# Side-chain changes in a nanobody against a molluscan fatty-acid binding protein

The target is a cytosolic fatty-acid binding proteins domain-containing protein from Mollusca.

Target sequence: MAEKFVGHWKLEKSDNFDEYMKSMGVNVILRKVGNSITNYEEIRVDGDNWEIYITSTFKNQTLKFKLGEEIDETTMDGRKCKSTFTFEDNKLIQIQKGIKSGECDSHMARHIEGDDTLICTFRNIQKDIATVRTFKRYTP

Starting nanobody, numbered sequentially along the chain: QVQLQESGGGLVQAGGSLRLSCAASGNSEDLLVLGWYRQAPGKEREFVAAILRTGITFYADSVKGRFTISRDNAKNTVYLQMNSLKPEDTAVYYCASAIGEYWGQGTQVTVSS

Structure prediction before any mutation:
Amino acid sequence: MAEKFVGHWKLEKSDNFDEYMKSMGVNVILRKVGNSITNYEEIRVDGDNWEIYITSTFKNQTLKFKLGEEIDETTMDGRKCKSTFTFEDNKLIQIQKGIKSGECDSHMARHIEGDDTLICTFRNIQKDIATVRTFKRYTP
Amino acid sequence: QVQLQESGGGLVQAGGSLRLSCAASGNSEDLLVLGWYRQAPGKEREFVAAILRTGITFYADSVKGRFTISRDNAKNTVYLQMNSLKPEDTAVYYCASAIGEYWGQGTQVTVSS
């Protein structure tokens, strides 16, 4: 149910995130930043229209999208991508395609466990390297 | 279009100090994360330190407690204060813009015993 995604989420832990970022071509400085910062996500849903507000001590990002429609995205580490979001089997699925030759693509799934846990599984499609990032619901 | 110009390298005896400077120019996003790499002869370039525009810092384990990175956002200048220098710190030090993946020509630091 898409309604379970609505709310405020704080990153609790990451598994294999350094290897995932390395596989995506993220340099060592940006990986040090990524491994060390606290991330927050605020998710809003109105039918097929979603908004994800990502905040951190490094940089803020807003993703606004309609399911099925491709958008231009610049990742936190500065890569320009084309992303399409779908909602399948109670998961928000993002296919993030690299624009430059040789860049990898990512399959990014978000699902809810137990109403208070948001699980983000990001997978480099070409290299089959994945990270799992666990967020907990919180009241701001 | 990031330009980075390092200065402050030199020869110093073990236990001594040096302060490296890096004058940076470019658009504000390319300057969000600035830092230092170093490369010793015959070795791979390695991370030394980084600093966000907000002042948050990161260090390699080998330099923690001895090196301090800082920045002056008004001058777009980043500094590396290197204390308690060891011969193992001998390297060319490169200033870097992490977002843009730019780095300068480097400045030599040589630590004699």

All structures and outcomes below are predictions from a structural model and have not been verified by measurement.

## D30L/T54V

With D30L/T54V, the binder is predicted to grip the target better. Position 30 in CDR1 makes no persistent contact as either aspartate or leucine, and position 54 in CDR2 only grazes target T57 before and after. Elsewhere, binder I99 gains contact with target F58. Neither change can be credited separately, and both carry forward in the best design so far, the incumbent.

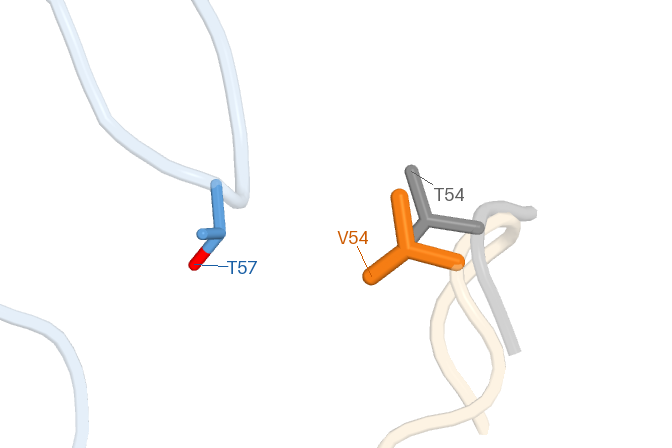
T54V beside target T57, with the old side chain in gray, the new one in orange and target residues in blue. These views use one predicted model apiece and draw its polar contacts as dashes; the discussion ignores those that don't recur across predictions.

## V33A/V54T

V33A/V54T likely favors complex formation. In CDR1, valine 33 touches target L30 and F58, whereas the smaller alanine reaches only F58. Position 54 returns to threonine and still brushes target T57. These contacts do not explain the gain. The mutant becomes the incumbent.

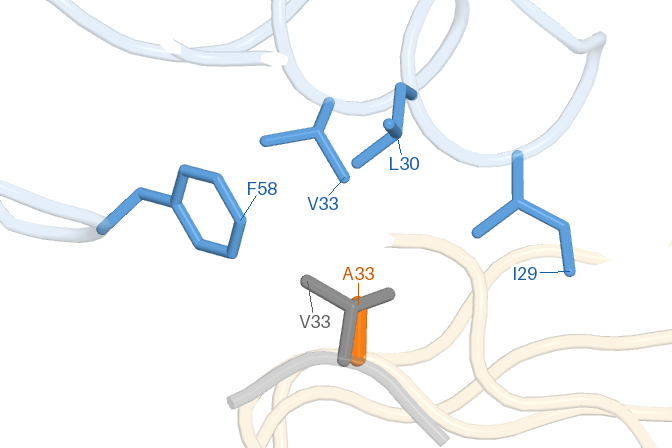
Binder V33A with target I29, L30, V33 and F58.

## I99L

I99L is predicted to be favorable for binding. This CDR3 residue keeps its contacts with target L30, in a helix, and F58, in a loop, and now also reaches target D77. Binder A33 loses its contact with target F58. Leucine branches farther from the backbone than isoleucine, which may let the same nonpolar bulk fit this site better. The change is kept.

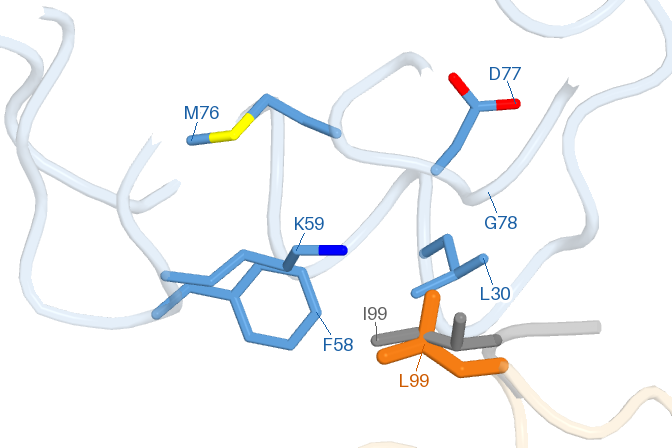
I99L among target L30, F58, D77 and neighboring residues.

## A50G/L99Y

Basically, A50G/L99Y pushes predicted binding sharply downward. Glycine at CDR2 position 50 lacks the methyl group that rests against target I29. Y99 retains contact with target L30, F58 and D77 and adds a hydrogen bond to the backbone of target M76, but binder L32 loses target K59. The new bond evidently cannot rescue the pair, and the incumbent stands.

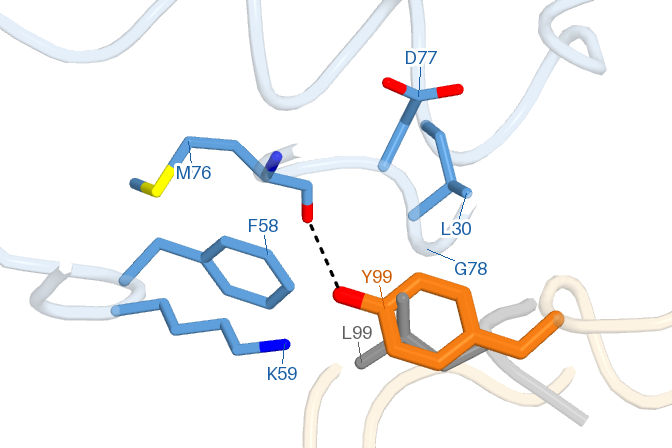
L99Y with target L30, F58, M76 and D77.

## E29Y/L99V

With E29Y/L99V, the binder is expected to grip the target less well. E29 in CDR1 forms a salt bridge with target K59, while the uncharged tyrosine finds no stable partner. The shorter V99 only skims target L30, F58 and G78. Both the lost charge pair and the looser packing could contribute. Neither change is kept.

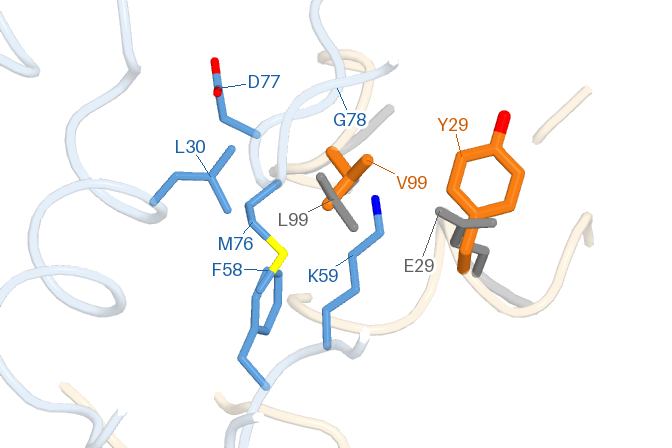
L99V and E29Y, shown with target L30, F58, K59 and G78.

## L32T/L99Q

L32T/L99Q likely disfavors complex formation strongly. Position 32 in CDR1 trades contact with target K59 for target F58, and the salt bridge between binder E29 and target K59 disappears. Q99 still meets target L30 and F58 but no longer D77. Both changes put polar groups against nonpolar side chains, a plausible cost that cannot be divided between them. The incumbent remains.

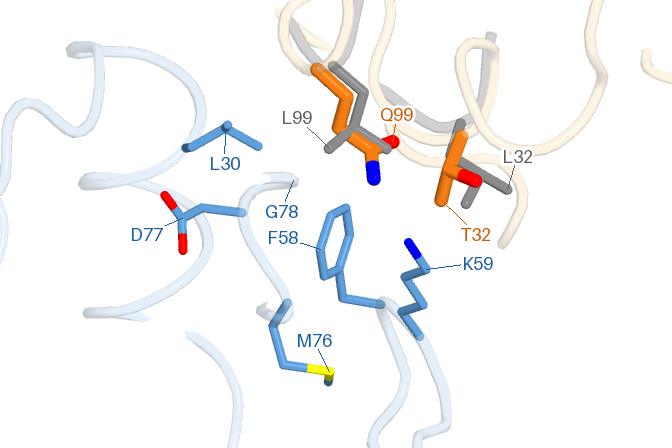
L99Q and L32T, shown with target L30, F58, K59 and D77.

## L32I/A98S

L32I/A98S is predicted to be highly unfavorable for binding. In the incumbent, binder L32 lies against target K59, while A98 in CDR3 contacts target I29 and L30 and makes a backbone hydrogen bond to target N27. The mutant cannot be placed reliably on the target, so its contacts are unknown. Altered branching at 32 or a hydroxyl in the nonpolar surroundings of 98 could be responsible. Both changes are discarded.

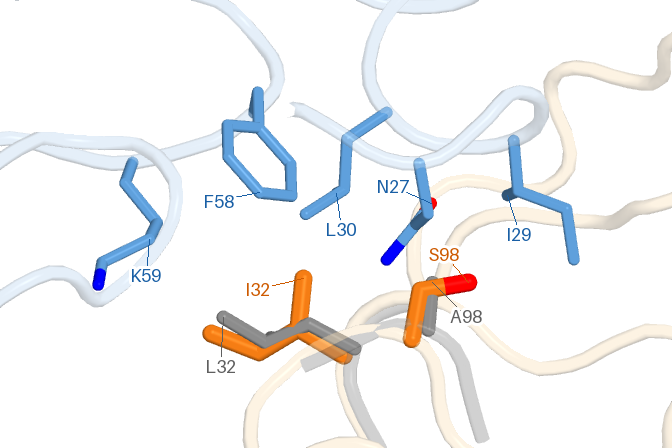
A98S and L32I, shown with target N27, I29, L30, F58 and K59.

## T54V

Basically, T54V pushes predicted binding upward. Replacing the hydroxyl with a methyl leaves only marginal contact with target T57, as before. The gains appear in CDR1, where E29 now also lies against target K59 and L32 adds target F58, so the effect may be an indirect adjustment in how the binder sits. The result also suggests that V33A drove the earlier V33A/V54T gain, although position 99 has changed since. V54 joins the incumbent.

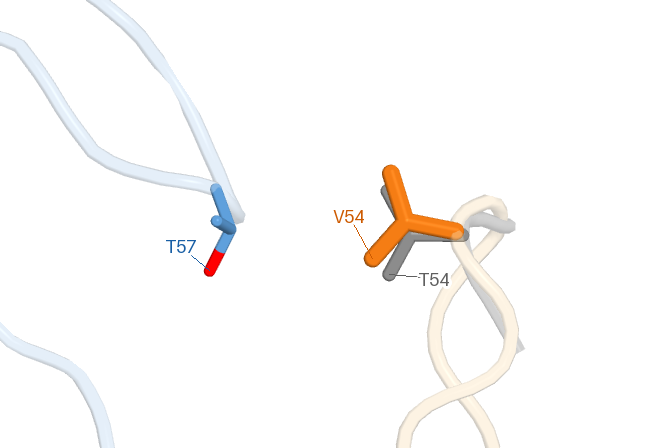
T54V next to target T57.

## G35L

With G35L, the binder is predicted to grip the target far worse. G35, at the end of CDR1, lightly touches target I29, and the leucine mutant yields no dependable model of the complex. A bulky side chain here probably crowds the space that target I29 occupies or disturbs the binder's own packing. Glycine stays.

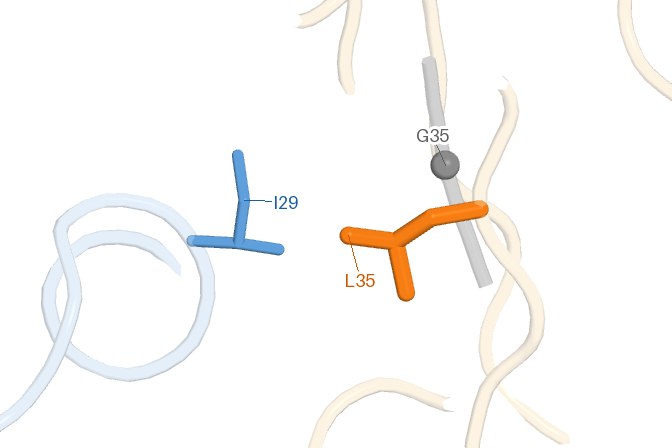
G35L near target I29.

## E29G

E29G likely disfavors complex formation by a wide margin. Glycine removes both the salt bridge and the side-chain packing with target K59, and binder L99 also loses target F58. Together with E29Y/L99V, this suggests that the charge pair helps hold the binder in position, though glycine may also loosen CDR1. E29 is retained.

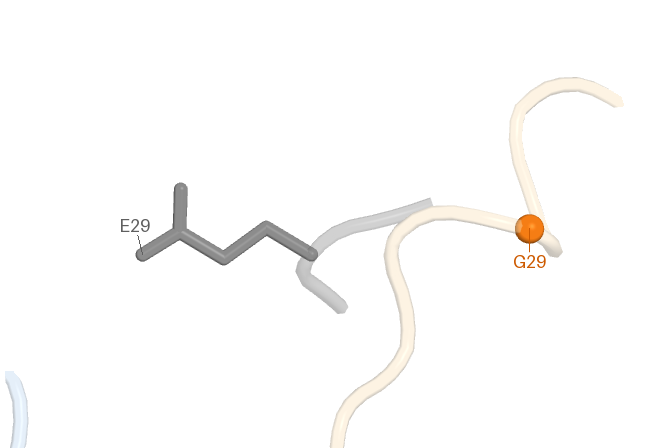
E29G with the old binder laid onto the new pose, and no target residue close enough to be drawn.

## F58P

F58P is predicted to be very unfavorable for binding. The binder's F58, in CDR2, spans K32, V33 and S36 on a target helix, whereas proline reaches only K32. Binder E29 also loses its packing against target K59. Losing the broad aromatic face is a likely cause, and proline may distort the backbone as well. The incumbent is unchanged.

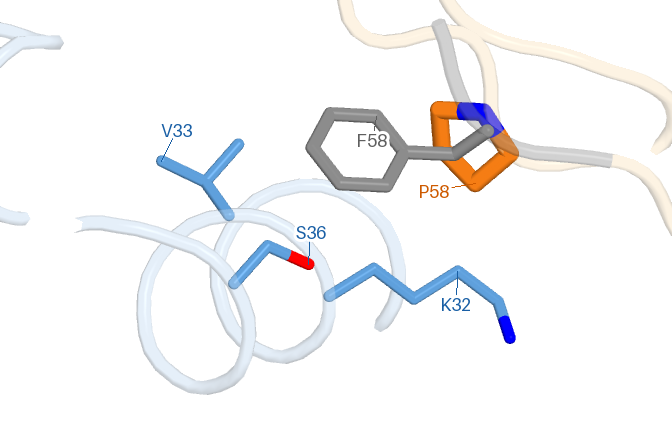
Binder F58P against target K32, V33 and S36.

## E101S

Basically, E101S pushes predicted binding neither up nor down. This CDR3 position makes only glancing contact with target N27 as either glutamate or serine, so its charge and length seem to matter little. The incumbent keeps E101.

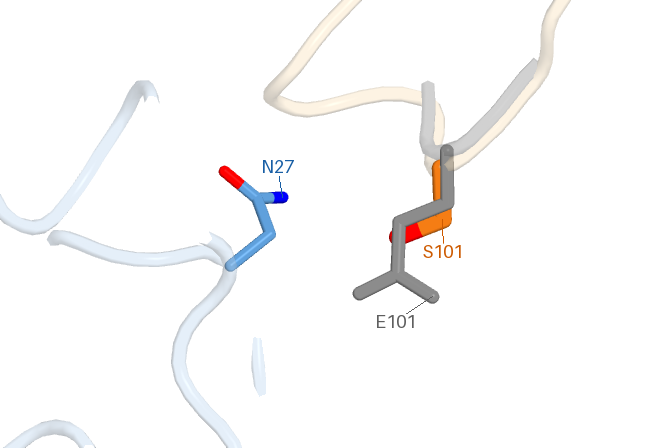
E101S beside target N27.

## F58Y

With F58Y, the binder is expected to grip the target about the same. Tyrosine preserves the contacts with target K32, V33 and S36 and adds a hydrogen bond to S36. That bond may merely repay the cost of taking the hydroxyl out of water. Set beside F58P, this points to the ring as the useful feature. The binder keeps F58.

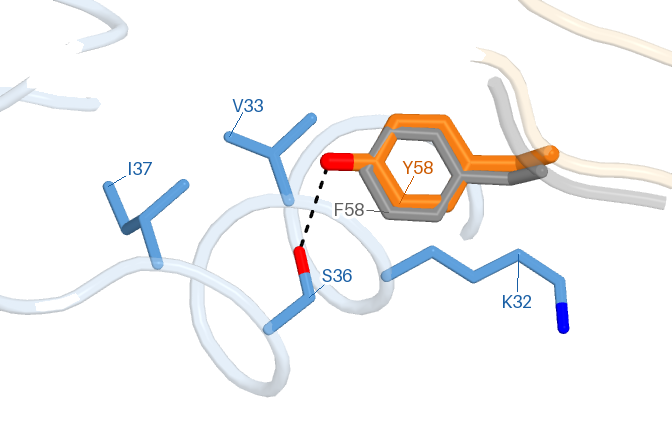
Binder F58Y with target K32, V33, S36 and I37.

## L52A

L52A likely disfavors complex formation heavily. L52 in CDR2 bridges V33 in the target's helix and F58 in its loop, and alanine keeps hold of neither. The shorter side chain probably leaves a gap between these hydrophobic residues. Leucine stays.

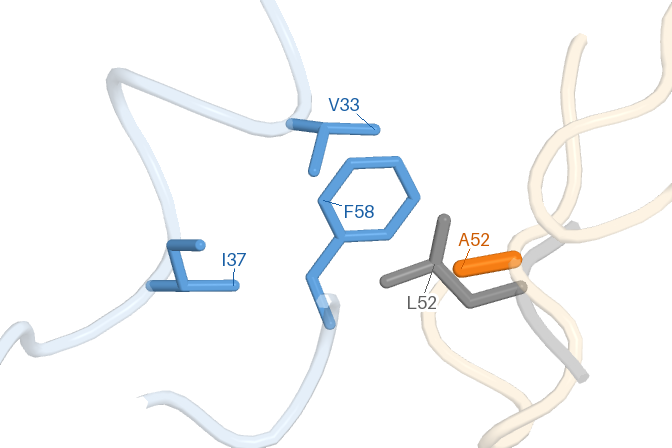
L52A with target V33, I37 and F58.

## L99Y

L99Y is predicted to be unfavorable for binding. Tyrosine keeps target L30 and D77, gives up F58, and reaches G78 and K59, forming a hydrogen bond with the lysine. Binder E29 and L32 both lose their packing against target K59, so the larger side chain may disturb how CDR1 engages that residue. The steeper drop with A50G/L99Y hints that A50G has its own cost, although the two mutants also differ at position 54. L99 is retained.

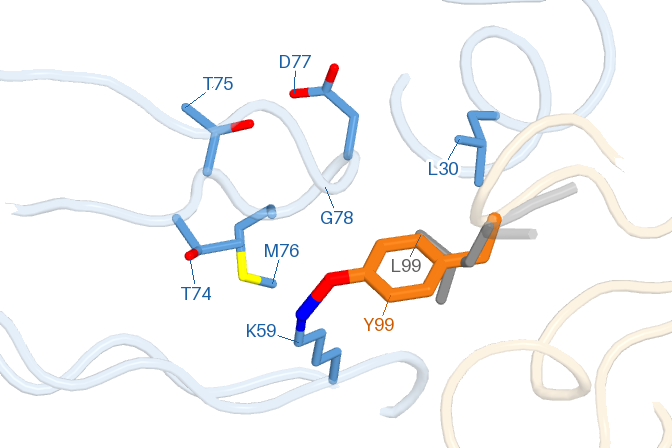
L99Y with target L30, K59, D77, G78 and nearby residues.

## Final design

The best design overall carries D30L/V33A/T54V/I99L. It is predicted to bind far better than the starting nanobody, and its interface is modelled with confidence.

Final sequence: QVQLQESGGGLVQAGGSLRLSCAASGNSELLLALGWYRQAPGKEREFVAAILRVGITFYADSVKGRFTISRDNAKNTVYLQMNSLKPEDTAVYYCASALGEYWGQGTQVTVSS

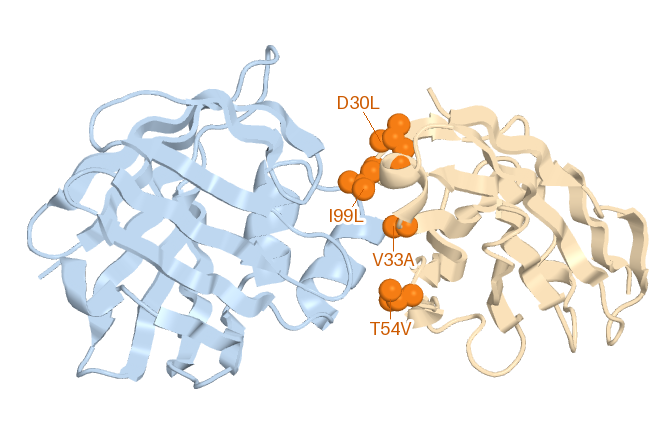
The whole final complex, with the target in pale blue, the binder in pale orange and the side chains that differ from the start as orange spheres.

## What the predictions favor against this target

The predictions favor a largely hydrophobic surface that covers the target's helical stretch from V28 to S36 and its loop residue F58. Binder L52 needs enough nonpolar bulk to bridge target V33 and F58, and binder position 58 suits an aromatic ring, either phenylalanine or tyrosine. Leucine is the best residue tried at 99, where it meets target L30, F58 and D77. Framework Y37 and F47 cover target V28 and I29, but neither is varied.

Around target I29, the models favor small binder residues: G35, and apparently A50 and A98, the last also bonding through its backbone to target N27. Target K59 is best served by the acidic E29, with L32 alongside. The evidence for binder positions 32, 50 and 98 comes only from paired changes. Valine is preferred to threonine at binder position 54, and probably alanine to valine at 33, while 101 tolerates serine.

The changes to avoid are bulk at 35, truncation at 52, proline at 58, loss of the glutamate at 29 and tyrosine at 99. Added hydrogen bonds bring no predicted gain in these mutants, so preserving the nonpolar fit and the salt bridge to target K59 comes first.